Antibody Fv variants against an Ig-like domain-containing protein from Enterobacteriaceae

Target sequence: KRQVGRPYLAEEGTETVSVTGLTVAPASASVKVGATTTLTFTVKPDGASDKAISVHSTDPQTATVTLNGLVATVKGVKQGSVSIVGMTSDGDFVAVATVAVSAAG

Starting Fv, numbered sequentially along each chain: VH: QVQLVQSGAEVKKPGSSVKVSCKASGGTSDELRISWVRQAPGQGLEWMGGILPIIDLANYAQKFQGRVTITADESTSTAYMELSSLRSEDTAVYYCARLTHLSGKLYMDVWGKGTTVTVSS VL: QSVLTQPPSVSAAPGQKVTISCSGSSSNVADLGISWYQQLPGTAPKLLIYDLNKRLSGIPDRFSGSKSGTSATLGITGLQTGDEADYYCGTKVSLKSKDDVFGGGTKLTVL

Folding the sequences together gives this model.
């Protein structure tokens, strides 16, 4: 039942620094069908003990997203608009970026 | 100055289901989070679960897993709690409450007035 | 799992001070972020204190929170008859946890 990718450093003998926020840049982006763009998430404060996040597309049929560390790569799939939402593992903070997907040509 | 307005009282028969609504007004955002808490007559508060609508993330307390469904309509800022296979023990007041970050942690700072659900034969 | 224990009742006279304790399991207390709620008869709960000792805006300073080891404490000074209510401690909430949030509640009687 141990969570994958989460540090097991919480209680005894170690002082933890809690997450207090999450931001994303840019908060608005555009991408063409078949192309990619990146969004960078920043966990506050810099010294937070658990900086893990998850990332979600509100409509993967319009744009998909993958995550490497705190950098999300968004791929345009179909013309439209979506939100890309990051959420911290510690404290459930969210940050939202809007991505407009335009036609390839 | 968020306010939570809940649907009216319900009287239900055993075996049926009930769906209670909770509409948030007064400055809601895409980070709106709603919890549900019930209280049977003369008893304490029981946290049932909650939802973060923007990613359709619903979570349930272990006791209620499998009987409760929490949903939301982000466009109307309304959350719903549906409890199925009702029994007399489900007679209670059902509250919704907003979850807000205070000191980096989530707490229930705004509460609806409650919806009385009575389950009787 | 996260079971918070409160005394079932406390009482004190008007003008006096009362404390209500809230005890949890030892491994989780430092990160539980204990909160306190007041429920007046016939009304919804109202948040008073969050994160052990922080008072929500608008709550009178005669309500206070503190921590002693594995226990959290709600203190109420200058008791008024209108303070007669049920008081619940609770943990911080997570939409990823299936644990209970609330203690069993403490009935305060002002005599």
């Amino acid at each position: 039942k141990r969570q994958v990718g989460r540090p097991y450093l919480a209680e005894e003998g170690t002082e933890t620094v809690s997450v207090t926020g999450l931001t994303v840049a840019p908060a608005s982006a555009s991408v063409k069908v078949g192309a990619t763009t990146t969004l960078t998430f920043t966990v506050k404060p810099d010294g937070a003990s658990d900086k893990a996040i998850s990332v979600h597309s509100t409509d993967p049929q319009t744009a998909t997203v993958t995550l490497n560390g705190l950098v999300a790569t968004v791929k345009g799939v179909k013309q439209g608009s979506v939100s890309i939402v990051g959420m911290t593992s510690d404290g459930d903070f969210v940050a939202v970026a809007t991505v407009a997907v335009s036609a390839a040509g | 100055q968020v306010q939570l307005v809940q649907s009216g009282a319900e009287v239900k028969k055993p075996g049926s289901s009930v769906k209670v609504s909770c509409k948030a007004s007064g400055g809601t955002s895409d980070e709106l989070r709603i919890s549900w808490v019930r209280q049977a007559p003369g008893q304490g508060l029981e946290w049932m679960g909650g939802i973060l609508p923007i990613i359709d993330l619903a979570n349930y307390a272990q006791k209620f897993q499998g009987r409760v469904t929490i949903t939301a309509d982000e466009s109307t800022s309304t959350a719903y709690m549906e409890l199925s296979s009702l029994r007399s023990e489900d007679t209670a007041v059902y509250y919704c409450a907003r979850l807000t970050h205070l000191s980096g942690k989530l707490y229930m700072d705004v509460w609806g007035k409650g919806t009385t659900v009575t389950v009787s034969s | 799992q996260s079971v918070l224990t409160q005394p079932p009742s406390v009482s004190a006279a008007p003008g006096q001070k009362v404390t209500i304790s809230c005890s949890g399991s030892s491994s989780n207390v430092a990160d539980l972020g204990i909160s306190w709620y007041q429920q007046l008869p016939g009304t919804a709960p109202k948040l008073l204190i969050y994160d052990l000792n922080k008072r929500l805006s608008g709550i009178p300073d005669r309500f206070s929170g503190s921590k002693s080891g594995t226990s959290a404490t709600l203190g109420i000074t200058g008791l008024q008859t209108g303070d007669e209510a049920d008081y619940y401690c609770g943990t911080k909430v997570s939409l990823k946890s299936k644990d209970d949030v609330f203690g069993g509640g403490t009935k305060l009687t002002v005599l």

All structures and outcomes here are computed predictions, with no binding measurements behind them.

1. Heavy-chain D30A and E31D with light-chain L95F are predicted to be severely damaging. Heavy-chain position 31 in CDR-H1 no longer rests on target V94, and position 30 loses its slight contact with V96. Light-chain F95 in CDR-L3 keeps the backbone hydrogen bond to target D92, but the pose moves and heavy-chain R33 loses its bond to that residue. The starting design remains the parent sequence, the best so far.

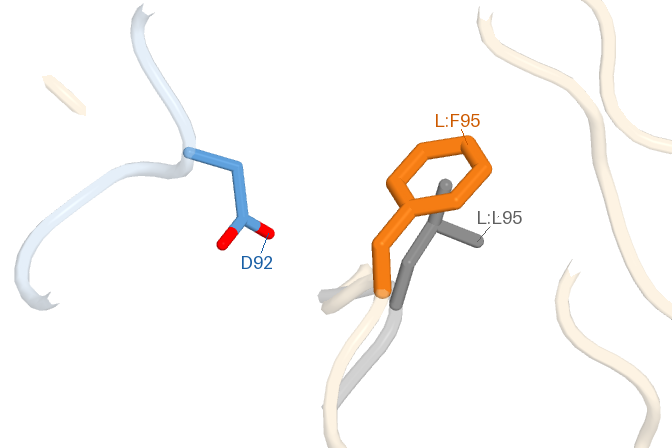
Light-chain L95F beside target D92, with the old side chain gray, the new one orange and target residues blue. These views use one predicted model apiece and draw its polar contacts as dashes; the discussion ignores those that don't recur across predictions.

2. With heavy-chain R33F and L52Y, computed binding goes down sharply. F33 lies against target D92, but its ring cannot donate the hydrogen bond that arginine makes to the D92 backbone. Y52 in CDR-H2 packs on target V94, which leucine only grazes, while heavy-chain E31 loses V94 in a shifted pose. Both are discarded.

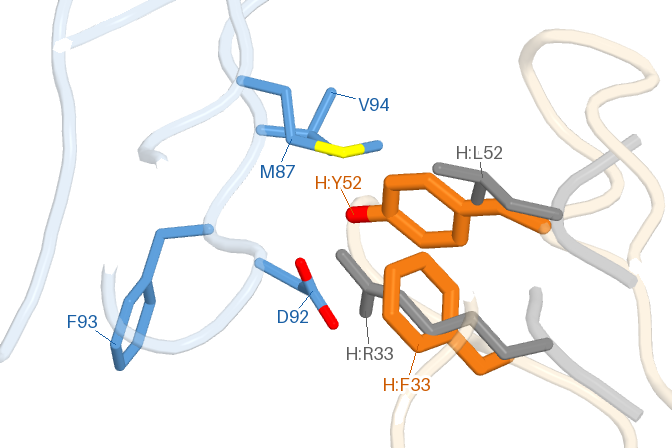
Heavy-chain R33F and L52Y with target M87, D92, F93 and V94.

3. Heavy-chain G104R with light-chain S27I is predicted to be tolerated, with no clear gain. In CDR-H3, glycine only brushes target V19, G91 and F93, whereas arginine reaches S18 and T20. Light-chain L95 loses its bond to target D92, possibly offsetting that gain, and light-chain position 27 stays off the interface. The parent sequence is kept.

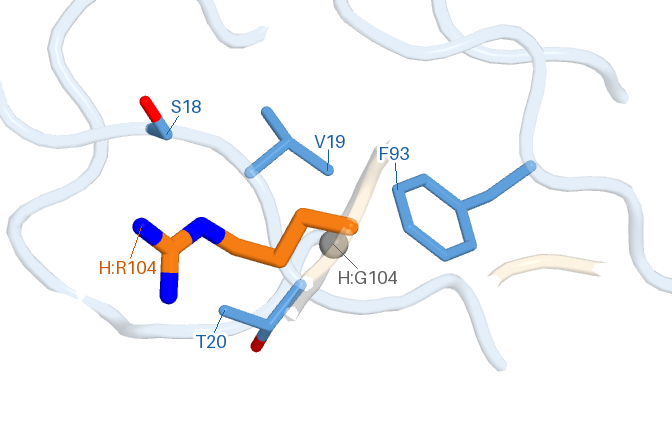
Heavy-chain G104R with target S18, V19, T20 and F93.

4. Heavy-chain I54V and L106G with light-chain K96T give a much poorer predicted binder, with no reliable pose. In the parent sequence, heavy-chain I54 covers target V85 and V96, while L106 is peripheral. Light-chain K96 bonds to the backbone of target T88 and S89 and forms a salt bridge with D92. Threonine lacks that reach and charge, although the blame cannot be divided.

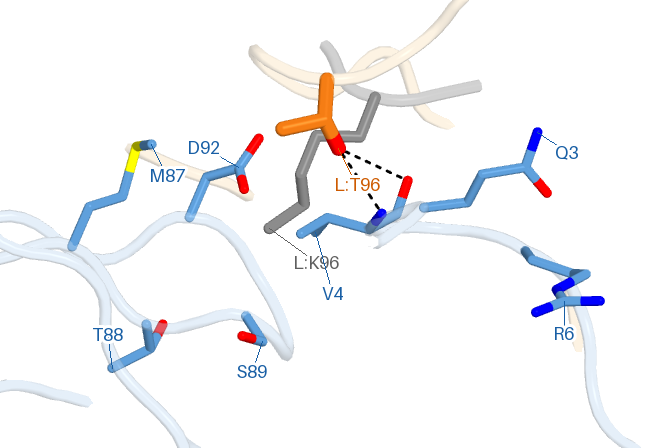
Light-chain K96T with target residues including T88, S89 and D92.

5. Heavy-chain R33I alone underperforms in silico. Isoleucine hardly reaches target D92, the hydrogen bond to its backbone disappears, and the pose changes. New packing of light-chain L95 against D92 does not compensate, suggesting that heavy-chain position 33 needs a long, polar side chain.

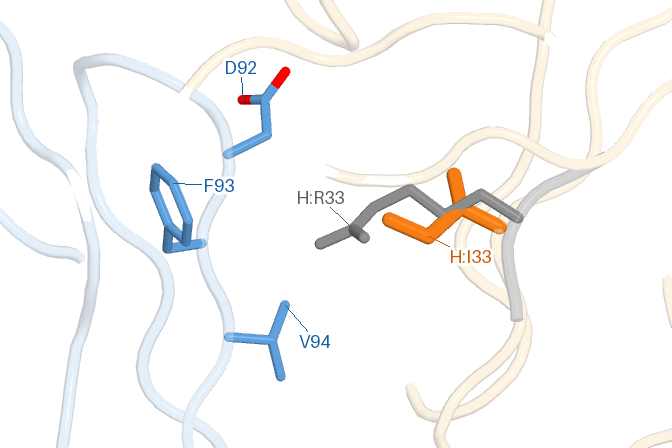
Heavy-chain R33I with target D92, F93 and V94.

6. Heavy-chain H101I with light-chain K96L is predicted to be highly damaging, and the complex cannot be modelled with confidence. In the parent sequence, heavy-chain H101 bonds to the backbone of target G91 and lies against F93. Both substitutions put hydrocarbon where a hydrogen-bond donor meets the target's S89–G91 loop, so either could be responsible.

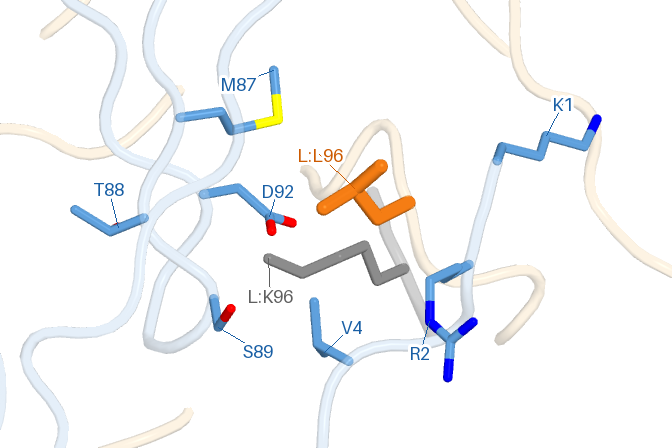
Light-chain K96L with target residues including M87, T88, S89 and D92.

7. Computed binding goes down with heavy-chain I55K and L106I plus light-chain L95F. I55 in CDR-H2 sits on target H56, V85 and M87, a largely hydrophobic strand surface that probably suits lysine badly; K55 only skims S83. I106 stays marginal. Light-chain F95 gains target M87, but the binder shifts, and heavy-chain E31, R33 and L57 lose their holds on V94, D92 and M87, respectively. The parent sequence stands.

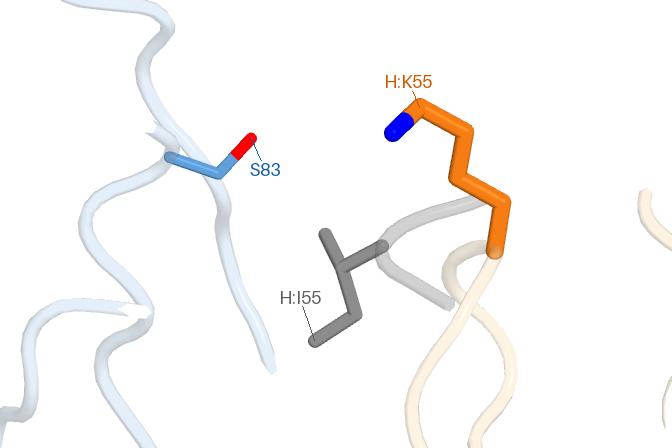
Heavy-chain I55K near target S83, with the old binder superimposed on the new pose.

8. Heavy-chain D30N and L106M with light-chain L95S make a poorer predicted binder. Both heavy-chain positions remain at the fringe. In an altered pose, light-chain S95 loses the backbone bond to target D92, and K96 loses its salt bridge and its bond to T88. Heavy-chain I54 trades target V96 for T58. A new salt bridge from heavy-chain R33 to D92 does not rescue the variant.

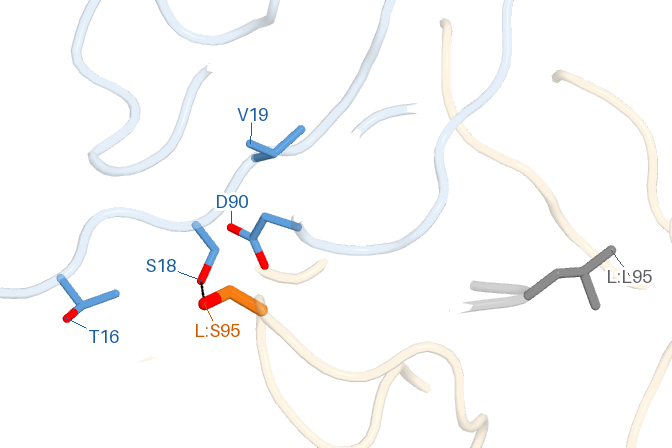
Light-chain L95S with target T16, S18, V19 and D90, with the old binder superimposed on the new pose.

9. The variant with heavy-chain I54R and G104V plus light-chain S27N underperforms badly in silico and yields no trustworthy pose. Arginine brings a bulky charge to the position covering target V85 and V96, a plausible cause. The β-branched valine might also strain CDR-H3, and the effects cannot be separated.

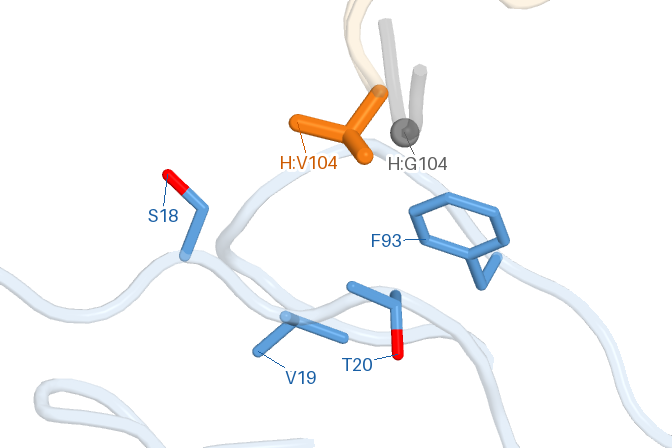
Heavy-chain G104V with target S18, V19, T20 and F93.

10. Light-chain L95F alone is predicted to be advantageous and gives the new parent sequence. Phenylalanine keeps the backbone bond to target D92 and adds packing against it, probably through its larger surface. Light-chain K96 exchanges its bond to target T88 for packing on S89. The losses in variants 1 and 7 therefore seem to depend on the accompanying substitutions.

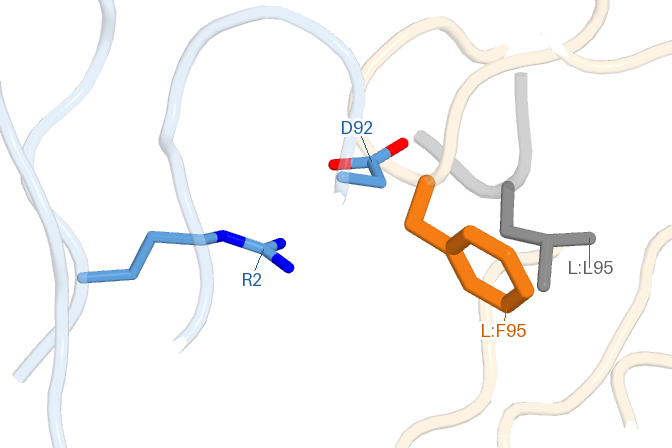
Light-chain L95F with target R2 and D92.

11. With heavy-chain G104H and light-chain F95L and S97T, computed binding goes up, and all are carried forward. Heavy-chain H104 lays its ring against target T20 and F93, surface that glycine leaves mostly uncovered. The restored light-chain L95 packs on target M87 and D92 and keeps its backbone bond, while T97 makes no lasting contact. Heavy-chain L57 loosens from M87, and light-chain K96 stops packing on S89. Histidine is a plausible source of the gain, but is not tested alone.

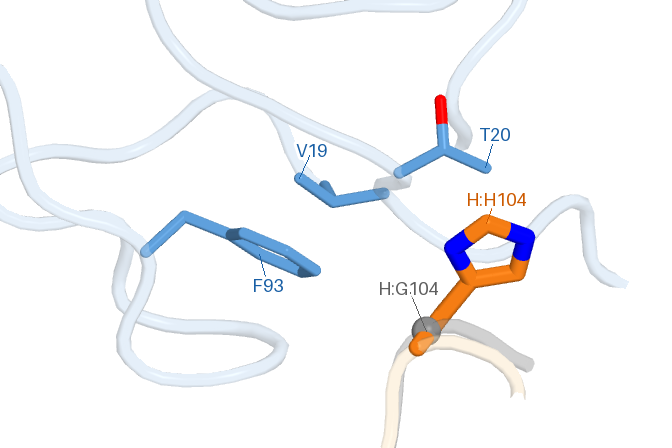
Heavy-chain G104H with target V19, T20 and F93.

12. The variant with heavy-chain E31D and P53L outperforms the parent sequence in silico and replaces it. D31 rests on target V94 as glutamate does, position 53 stays away from the target, and light-chain K96 loses a hydrogen bond to S89. These contacts do not explain the gain; removing proline may let CDR-H2 settle differently. E31D also appears in variant 1, so suspicion there moves toward D30A or the combination.

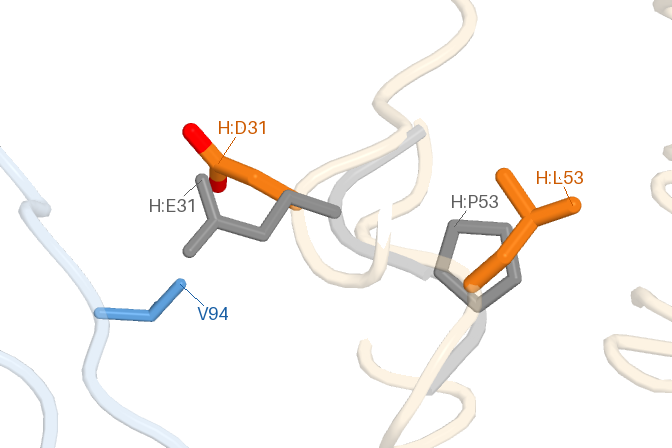
Heavy-chain E31D and P53L with target V94.

13. Heavy-chain L52S with light-chain L95T gives a far poorer predicted binder. Threonine retains leucine's contacts and adds a hydrogen bond to target D92. Serine, however, loses the slight contact with target M87 and V94. Heavy-chain I54 and I55 both leave V85, with I55 gaining V94, and D30 leaves V96. L52 may thus support the neighboring hydrophobic contacts despite touching little itself.

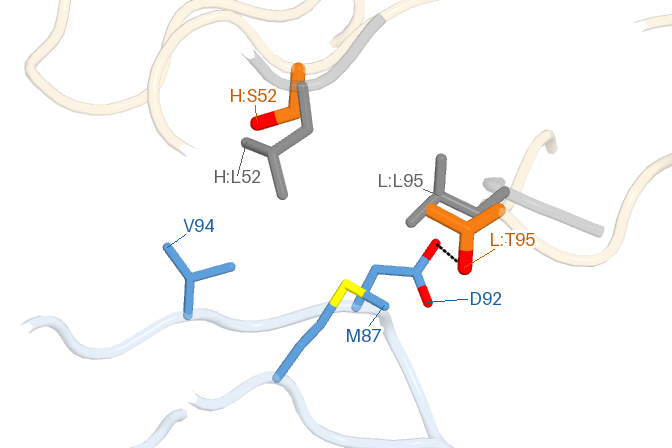
Light-chain L95T and heavy-chain L52S with target M87, D92 and V94.

14. Heavy-chain R33K is predicted to be tolerated, about level with the parent sequence, which is retained. Lysine reproduces both the packing on target D92 and the bond to its backbone, while heavy-chain L52 and L106 gain packing on V94 and D92, respectively. Set against variants 2 and 5, this suggests that a long, positively charged donor matters more than arginine specifically.

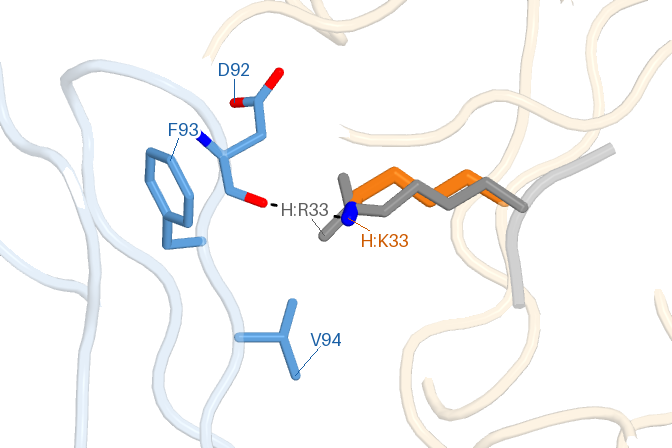
Heavy-chain R33K with target D92, F93 and V94.

15. Heavy-chain L32D and H104G with light-chain A30G send computed binding down steeply. Glycine gives up histidine's packing on target T20 and F93. Light-chain L95 loses M87 and D92, although light-chain K98 gains a salt bridge to D92 and a bond to the S89 backbone. Neither heavy-chain position 32 nor light-chain position 30 holds the target, but changing them could disturb their loops, so H104G need not account for the whole loss.

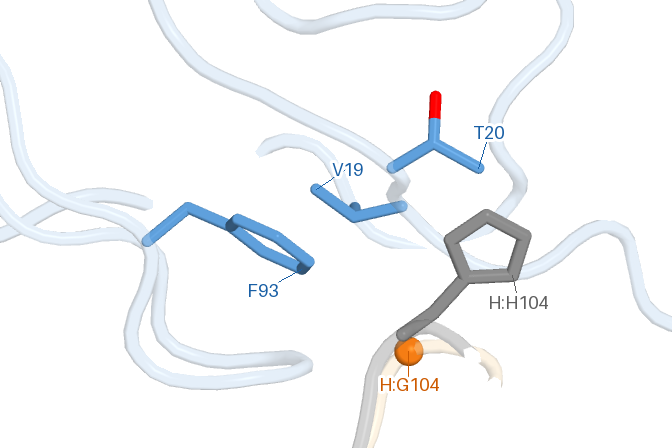
Heavy-chain H104G with target V19, T20 and F93.

16. Heavy-chain D30E, L52F and L57I are together predicted to be damaging. E30 only grazes target V96, where aspartate packs, and I57 swaps a faint contact with M87 for one with H56. F52 gains M87 and D92, heavy-chain I55 regains M87 and light-chain K96 bonds to S89, but light-chain L95 stops packing on D92. The ring may crowd this shared site, though no single cause is established.

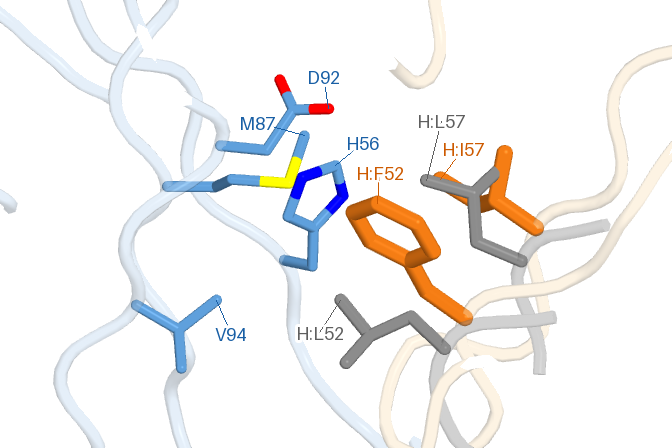
Heavy-chain L52F and L57I with target H56, M87, D92 and V94.

Variant 12 is the best overall, a far better predicted binder than the start, with a confidently modelled interface. It carries heavy-chain E31D, P53L and G104H and light-chain S97T.

Final sequence: VH: QVQLVQSGAEVKKPGSSVKVSCKASGGTSDDLRISWVRQAPGQGLEWMGGILLIIDLANYAQKFQGRVTITADESTSTAYMELSSLRSEDTAVYYCARLTHLSHKLYMDVWGKGTTVTVSS VL: QSVLTQPPSVSAAPGQKVTISCSGSSSNVADLGISWYQQLPGTAPKLLIYDLNKRLSGIPDRFSGSKSGTSATLGITGLQTGDEADYYCGTKVSLKTKDDVFGGGTKLTVL

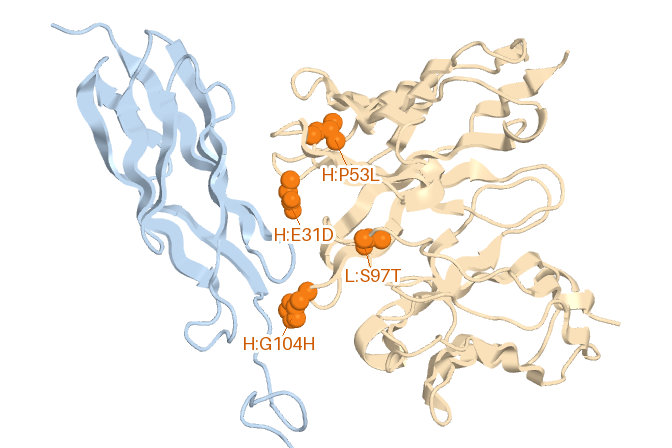
The final complex, with the target pale blue, the binder pale orange and side chains that differ from the start as orange spheres.

The predictions favor hydrogen-bond donors around the target's S89–G91 loop and adjoining D92. These are arginine or lysine at heavy-chain 33 for the D92 backbone, heavy-chain H101 for the G91 backbone and light-chain K96 for the S89 backbone. Light-chain position 95 bonds to D92 through its own backbone and does best with leucine or phenylalanine.

On the target's strands, the models favor close packing: heavy-chain I54 and I55 over H56, V85 and V96, supported by L52; heavy-chain D30 and D31 against V96 and V94; and heavy-chain H104 on T20 and F93. They argue against charge at heavy-chain 54 or 55, hydrophobic replacements for the donors, and serine or aromatics at heavy-chain 52. Of these warnings, only the one for heavy-chain 33 rests on an isolated substitution.